Designing a minibinder for a DUF6221 family protein

The target is a DUF6221 family protein from Actinomycetes, or possibly one domain of it.

Target sequence: MDDVIAFLRARVDEDEKTALTVPVGEPLCHPPAHWLPGADPGGEKRWVMGTFKDIDAHTVEAAEHIARHDPARVLREVEAKRQLLDRHMPGEYGQCVTCHVGAYSCGCCSWGDFPCDTVRLLALAYADHKEFRREWRP

Starting binder sequence: GLSLYEIAYILARRIARRAFEKGYSPEDVAEMAESIADALVEYGMVSPDDYDEMFMYVAYYAMLELRRERRQ

Backbone model:
């Protein structure tokens, strides 16, 4: 059960590390990198500015998607995920300390069980990872 | 932080280098500058009120930088 918290913290730490190591342009020497889509003449090809040298994304849609999910955006997502994890921790009796307080247990409901739905939904973002366990699915 | 002028110069250098590598014309550079200014406004990095100024500075400095690159 507590393995899912360790799993998620490791994955979130990896996301943070990757985002922080993306090179910034020379005048902007401080992470996080911000990305912008640029267009070649005629608008057929797009490139991503803000990475060391440009990234040719080859299509408008790809460049816009890549730029939208830049390292700065990823770090904001990391912070949100960490705050959710901090709030949805197992208590002394193995229940989620947040979900349990908000629910009445009648013995016919599994409200407040850990891992709770919040933690299980967070883990889905990493369901392709080799250490992901199927029993964590909601 | 960076002034609007400094931001425009940074972006202009990146546009000019790409245009030099690809063999684009000064007219092509102006089009690229427009695309960048549009994106800056769309993503909330530049106020719409500053759009014309950002476009003009980026285009102007990109064309100057492209000429410099071509002279070696």

All structures here are computed, and every effect on binding is a prediction from the modelled interface, not a measurement.

1. What happens when the binder takes R14F and R18Y in its first helix and E31K in its second? It is predicted to bind far worse, and no reliable complex emerges. In the starting design, Arg14 touches the target's Met49 and hydrogen-bonds to its Thr51 backbone, Arg18 forms salt bridges with its Asp40 and Asp56, and Glu31 contacts its Pro41 and Gly42. Aromatic rings cannot replace salt bridges, but the cost cannot be divided among the changes.

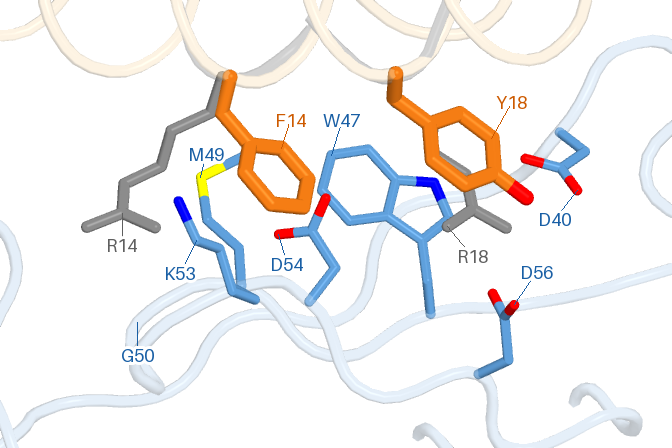
R14F and R18Y, laid onto the earlier pose near the target's Asp40, Met49 and Asp56, with old side chains gray, new ones orange and target residues blue. In every panel, a dashed line is a polar contact in that particular model; the discussion ignores those that don't recur across predictions.

2. How does M32N, in the second helix, fare alone? It brings a large predicted loss, with no dependable placement on the target. The binder's Met32 lies against the target's Pro41 and Trp47. Asparagine is shorter and polar, so it probably covers those rings poorly.

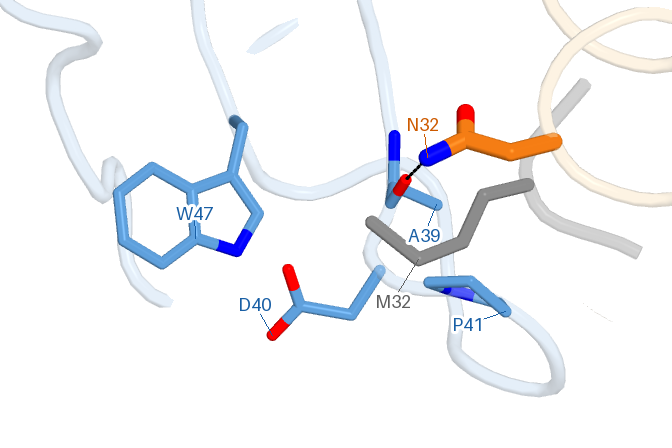
M32N beside the target's Pro41 and Trp47.

3. What follows from L2Y near the binder's N terminus, together with R18G and Y43L? The variant is predicted to bind much worse, and its position is uncertain. Originally, Leu2 touches the target's Leu28 and Tyr43 rests on its Pro37. Glycine removes the whole charged side chain at 18 and tends to weaken helices, making it a plausible but unproven cause.

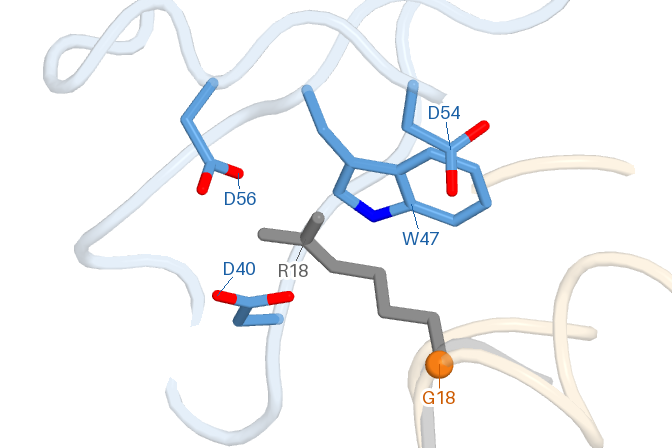
R18G, laid onto the earlier pose near the target's Asp40, Trp47 and Asp56.

4. What do M32F and L40V do in the second helix? The predicted loss is large, and the complex cannot be modelled with confidence. Both changes keep hydrophobic character but alter shape. A rigid phenylalanine may fit the target's Pro41 and Trp47 less well than flexible methionine, and valine may fall short of the target's Leu36, which the binder's Leu40 reaches.

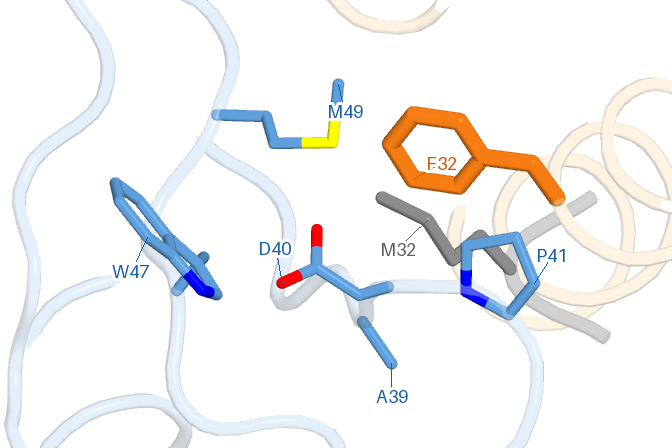
M32F near the target's Pro41, Trp47 and Met49.

5. How does the binder respond to R18F with L40N? It is predicted to bind far worse, without a convincing docked position. Phenylalanine has no charge to offer the target's Asp40 and Asp56, while asparagine puts a polar group where leucine met the target's Leu36. Either could be responsible.

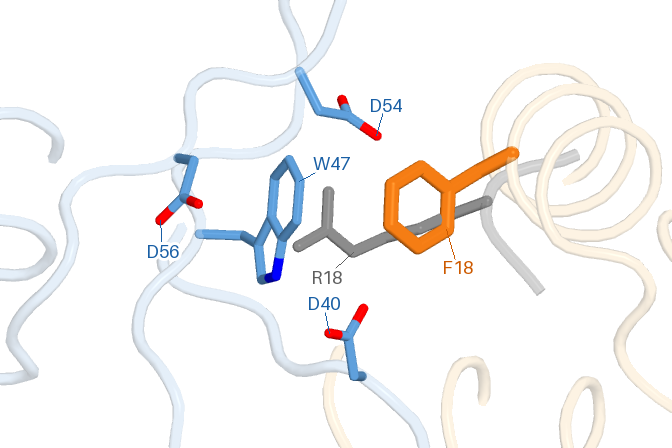
R18F among the target's Asp40, Trp47 and Asp56.

6. What comes of L11M in the first helix, with S35D and L40N in the second? The result is a predicted loss, less severe than the earlier ones, though the placement is again unreliable. In the starting design, Leu11 touches the target's Met49, and Ser35 hydrogen-bonds to its Ala39 backbone. Aspartate could disrupt that bond, and Asn40 gives up a hydrophobic side chain, but neither effect is isolated.

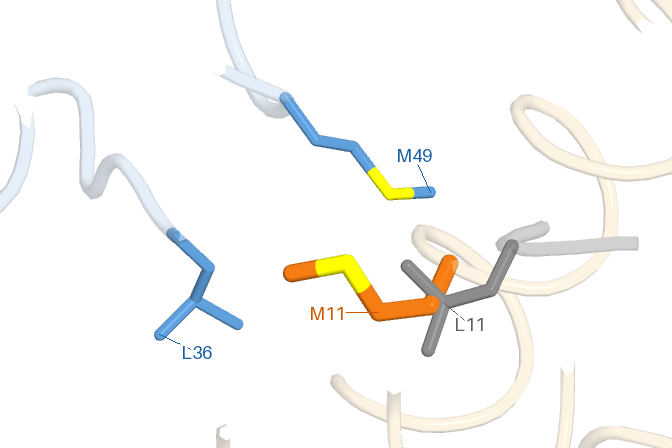
L11M near the target's Leu36 and Met49.

7. What does R18Y do on its own? It causes a large predicted loss and leaves no trustworthy complex. The binder's Arg18 both lies against the target's Trp47 and pairs with its Asp40 and Asp56. Tyrosine offers a flat surface and a hydroxyl but no positive charge, which suggests that the salt bridges matter. This change alone could account for trial 1.

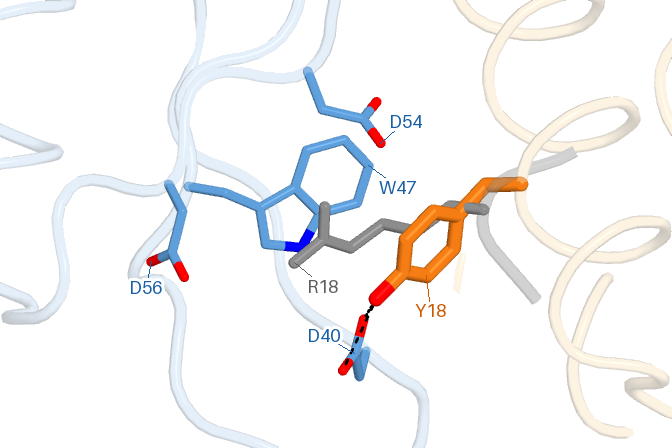
R18Y beside the target's Asp40, Trp47 and Asp56.

8. What about I15Y and R18L, about a turn apart on the first helix? The pair is predicted to bind much worse, with no well-defined position on the target. The binder's Ile15 only grazes the target's Met49, and the effect of enlarging it is unclear. Leucine at 18 fits the pattern so far, in which an uncharged side chain serves the target's aspartates poorly.

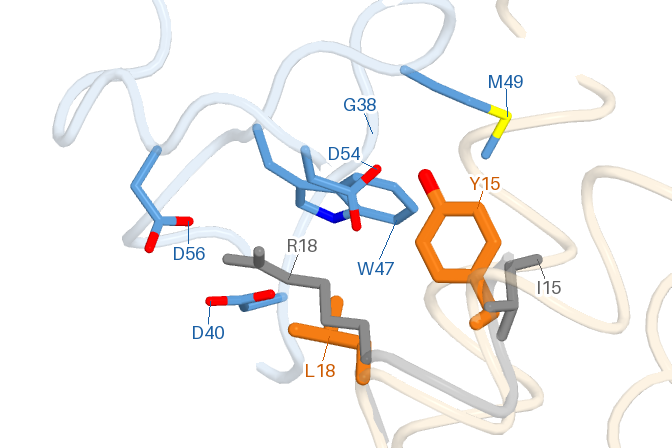
I15Y and R18L, laid onto the earlier pose near the target's Asp40, Trp47, Met49 and Asp56.

9. How do Y24N, in the loop after the first helix, and E31Y and Y43H, in the second, play out? They give a large predicted loss and an uncertain complex. The binder's Tyr24 hydrogen-bonds to the target's Asp40 and covers its Pro41, a combination that the smaller asparagine is unlikely to manage. Contacts from Glu31 to the target's Gly42 and from Tyr43 to its Pro37 are also at stake, so the cause stays open.

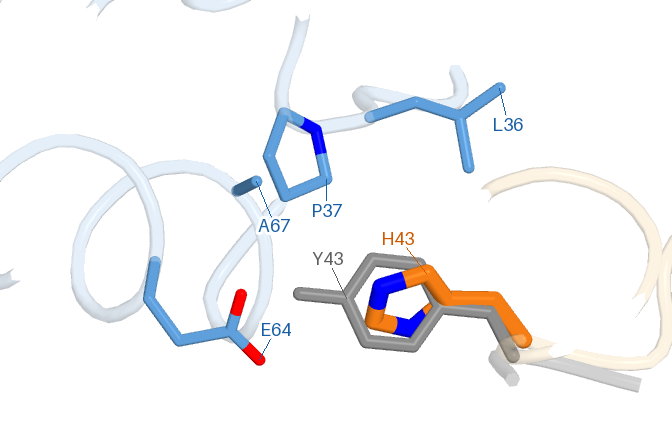
Y43H near the target's Leu36, Pro37 and Ala67.

10. What is the effect of A39S in the second helix? The binder is predicted to bind far better, and this becomes the working design. The binder's Ala39 simply rested on the target's Pro37. Serine keeps that contact, adds one with Leu36, and hydrogen-bonds to the Pro37 backbone and to Lys45. Nearby, the binder's Tyr43 now reaches the target's Ala67, and its Met45 reaches His34. A small hydroxyl seems to supply polar bonds without crowding the site.

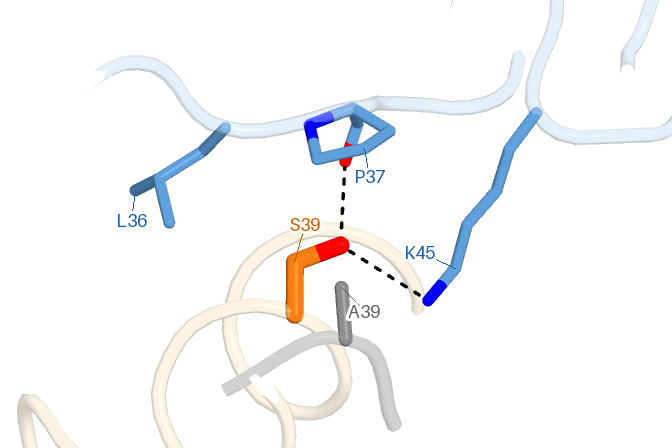
A39S with the target's Leu36, Pro37 and Lys45.

11. Where do R14I in the first helix, and I36A and Y43K in the second, leave the binder? They yield a predicted gain and join the working design. Ile14 gives up arginine's bonds to the target's Gly50 backbone and Asp54 but sits against the hydrophobic Trp47 and Met49. Ala36 still touches that methionine. Lys43 trades some of tyrosine's packing for a salt bridge with the target's Asp70 and hydrogen bonds to its Trp35 and Ala67 backbones. The binder's Leu11 also shifts from Met49 to Leu36, and its Ser35 loses contact with the target's Ala39. The credit belongs to the changes as a set.

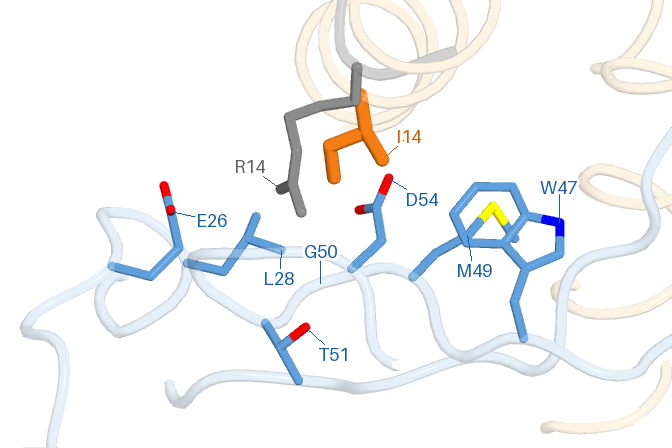
R14I near the target's Trp47, Met49, Gly50 and Asp54.

12. How does E21D, late in the first helix, affect things? Predicted binding is about the same, so the working design keeps Glu21. Neither acidic side chain makes a lasting contact with the target here, which probably explains why the shortening matters so little.

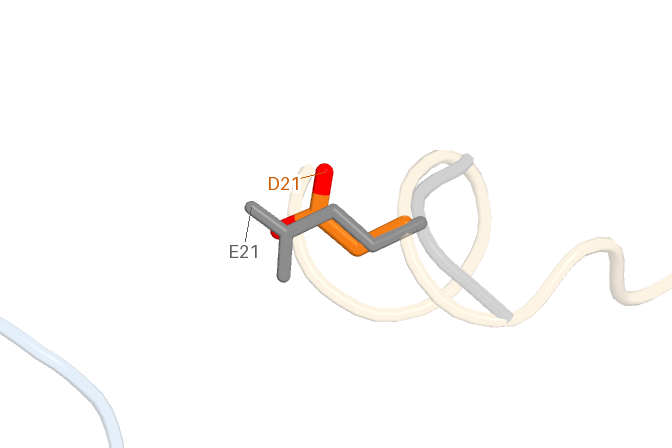
E21D, with no target residue close enough to be drawn.

13. What results from L11P and R17Y in the first helix, plus M32P in the second? The variant is predicted to bind far worse and has no credible docked position. In the working design, Leu11 touches the target's Leu36, Arg17 hydrogen-bonds to its Phe52 backbone, and Met32 touches its Pro41. Proline lacks the backbone hydrogen that a helix needs, so both helices may be distorted.

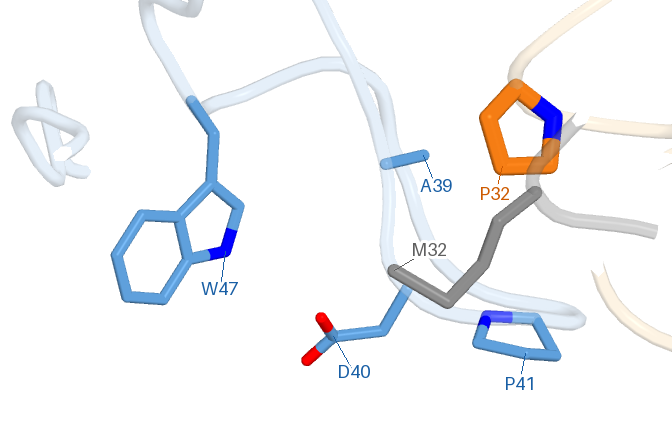
M32P beside the target's Pro41 and Trp47.

14. What do I10L, S39M and M45H, the last just beyond the second helix, do together? They produce a large predicted loss. The binder's Met39 still touches the target's Pro37 and Lys45 but loses serine's hydrogen bonds. Salt bridges from the binder's Asp38 and Glu42 to Lys45 vanish too. Leu10 leaves the target's Leu28, and His45 loses its His34, only brushing Leu36. The disrupted polar network is a likely cause, for which a new salt bridge from Lys43 to the target's Glu64 evidently does not compensate.

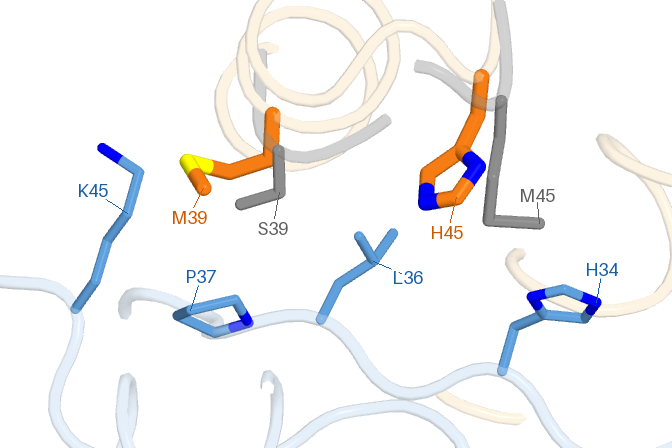
S39M and M45H near the target's His34, Leu36, Pro37 and Lys45.

15. How do I10R and E31V, one in each helix, compare with the working design? Predicted binding is essentially unchanged, and neither is kept. Arg10 touches the target's Cys29 instead of Leu28. Val31 loses glutamate's hydrogen bond to the target's Gly42 backbone and only skims Pro41, while the binder's Leu11 regains Met49. Both positions appear tolerant, unless opposing effects cancel.

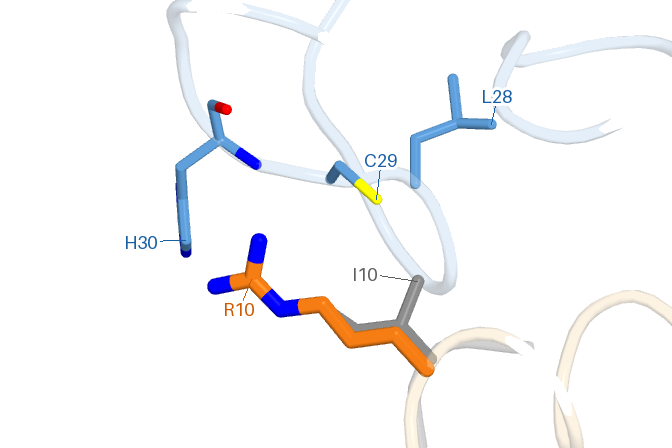
I10R near the target's Leu28, Cys29 and His30.

16. What does R18Y do when made in the current working design? It is predicted to bind far worse, once more with no reliable complex. By now the binder's Arg18 pairs with the target's Asp54 as well as Asp40 and Asp56. The improvements elsewhere apparently cannot make up for removing the positive charge from this acidic cluster.

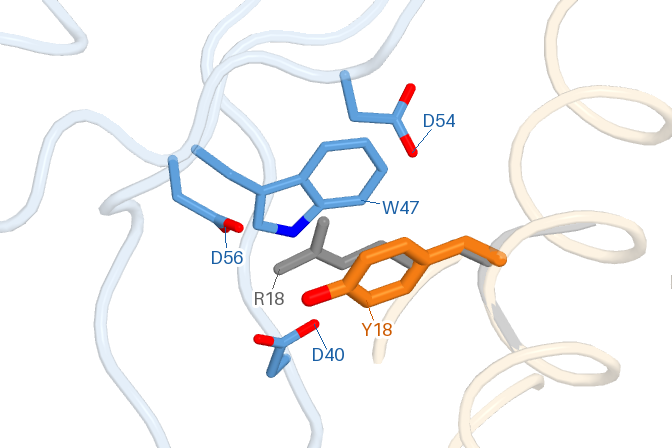
R18Y, laid onto the earlier pose near the target's Asp40, Trp47, Asp54 and Asp56.

17. What happens with L11Y and E21D, both in the first helix? The binder is predicted to bind better, and both enter the working design. Leu11 touched only the target's Leu36, whereas Tyr11 spans Leu36 and Met49 and hydrogen-bonds to the His34 backbone. Asp21 now forms a salt bridge with the target's Lys53, although Ser39 slips off Leu36. Since E21D alone was neutral in trial 12, tyrosine probably drives the gain, perhaps helped by that salt bridge.

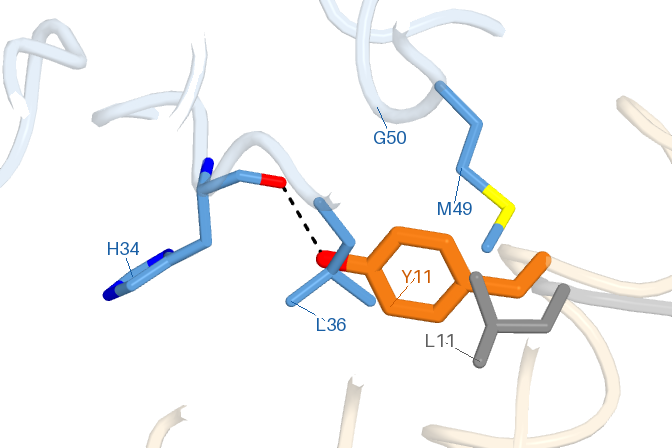
L11Y with the target's His34, Leu36 and Met49.

18. What is the outcome of I10L with R13N in the first helix? There is no clear predicted gain or loss, and the working design stands. The binder's Leu10 meets the target's Cys29 in place of Leu28. Arg13 had no persistent contact, and Asn13 just grazes the target's Glu26. This tolerance makes I10L an unlikely main cause of the loss in trial 14.

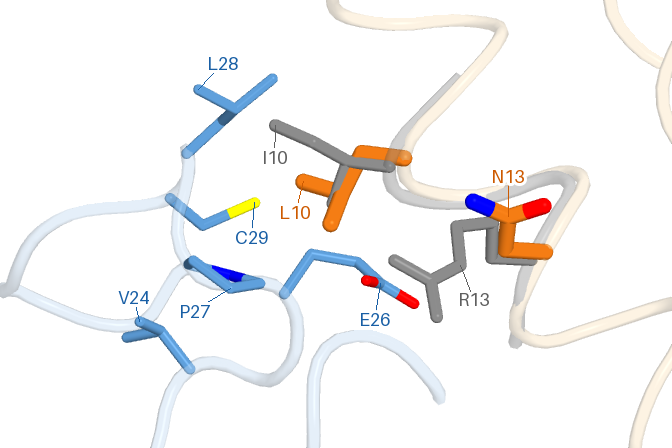
I10L and R13N near the target's Glu26, Leu28 and Cys29.

19. How does the binder fare with R18K, S39T and K43N? The predicted loss is large, so the changes are dropped. The binder shifts on the target. Lys18 keeps the salt bridge to the target's Asp54 but loses Asp40, Asp56 and Trp47. Thr39 bonds to Lys45 but not to the Pro37 backbone, and Asn43 exchanges lysine's contacts for a hydrogen bond to the target's Arg68. The binder's Tyr11 also loses Met49, and its Ile14 loses Trp47. Arginine's broad, branched tip may matter beyond its charge, though this trial does not isolate it.

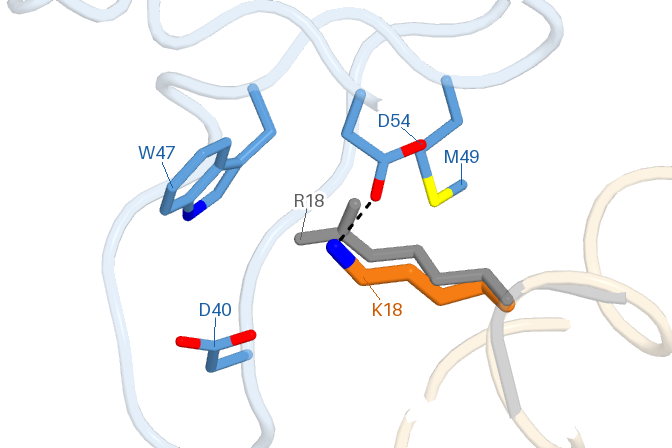
R18K, with the old binder laid onto the new pose, near the target's Asp40, Trp47, Met49 and Asp54.

The best design overall comes from trial 17 and carries L11Y, R14I, E21D, I36A, A39S and Y43K. It is predicted to bind far better than the starting design, with a confidently modelled interface.

Final binder sequence: GLSLYEIAYIYARIIARRAFDKGYSPEDVAEMAESAADSLVEKGMVSPDDYDEMFMYVAYYAMLELRRERRQ

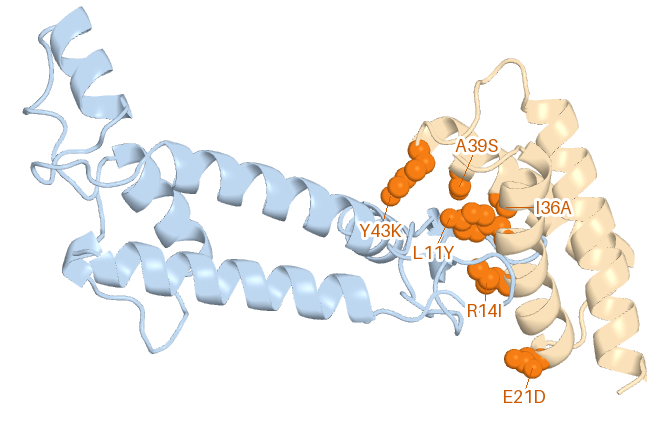
The final complex, with the target pale blue, the binder pale orange and the side chains that differ from the start as orange spheres.

The predictions favor a binder with arginine at 18, facing the target's Asp40, Asp54 and Asp56 and lying against Trp47. They also favor serine at 39, bonding to the target's Pro37 backbone and Lys45, with the binder's Asp38 and Glu42 pairing with the same lysine. Methionine at 32 suits the target's Pro41. These positions have the firmest support, because each was changed alone.

Around them, the favored design covers the target's Leu36, Trp47 and Met49 with Tyr11, Ile14, Ala36 and Leu40. It keeps Tyr24 against the target's Asp40 and Pro41, and offers Lys43 to its Asp70 and Asp21 to its Lys53. Support for these choices comes from combined changes. Binder positions 10, 13 and 31 look more forgiving.

The predictions argue against replacing Arg18 or putting asparagine at 32. With less certainty, they also disfavor phenylalanine at 32, larger side chains than serine at 39, shorter or polar ones at 40, and proline within either helix.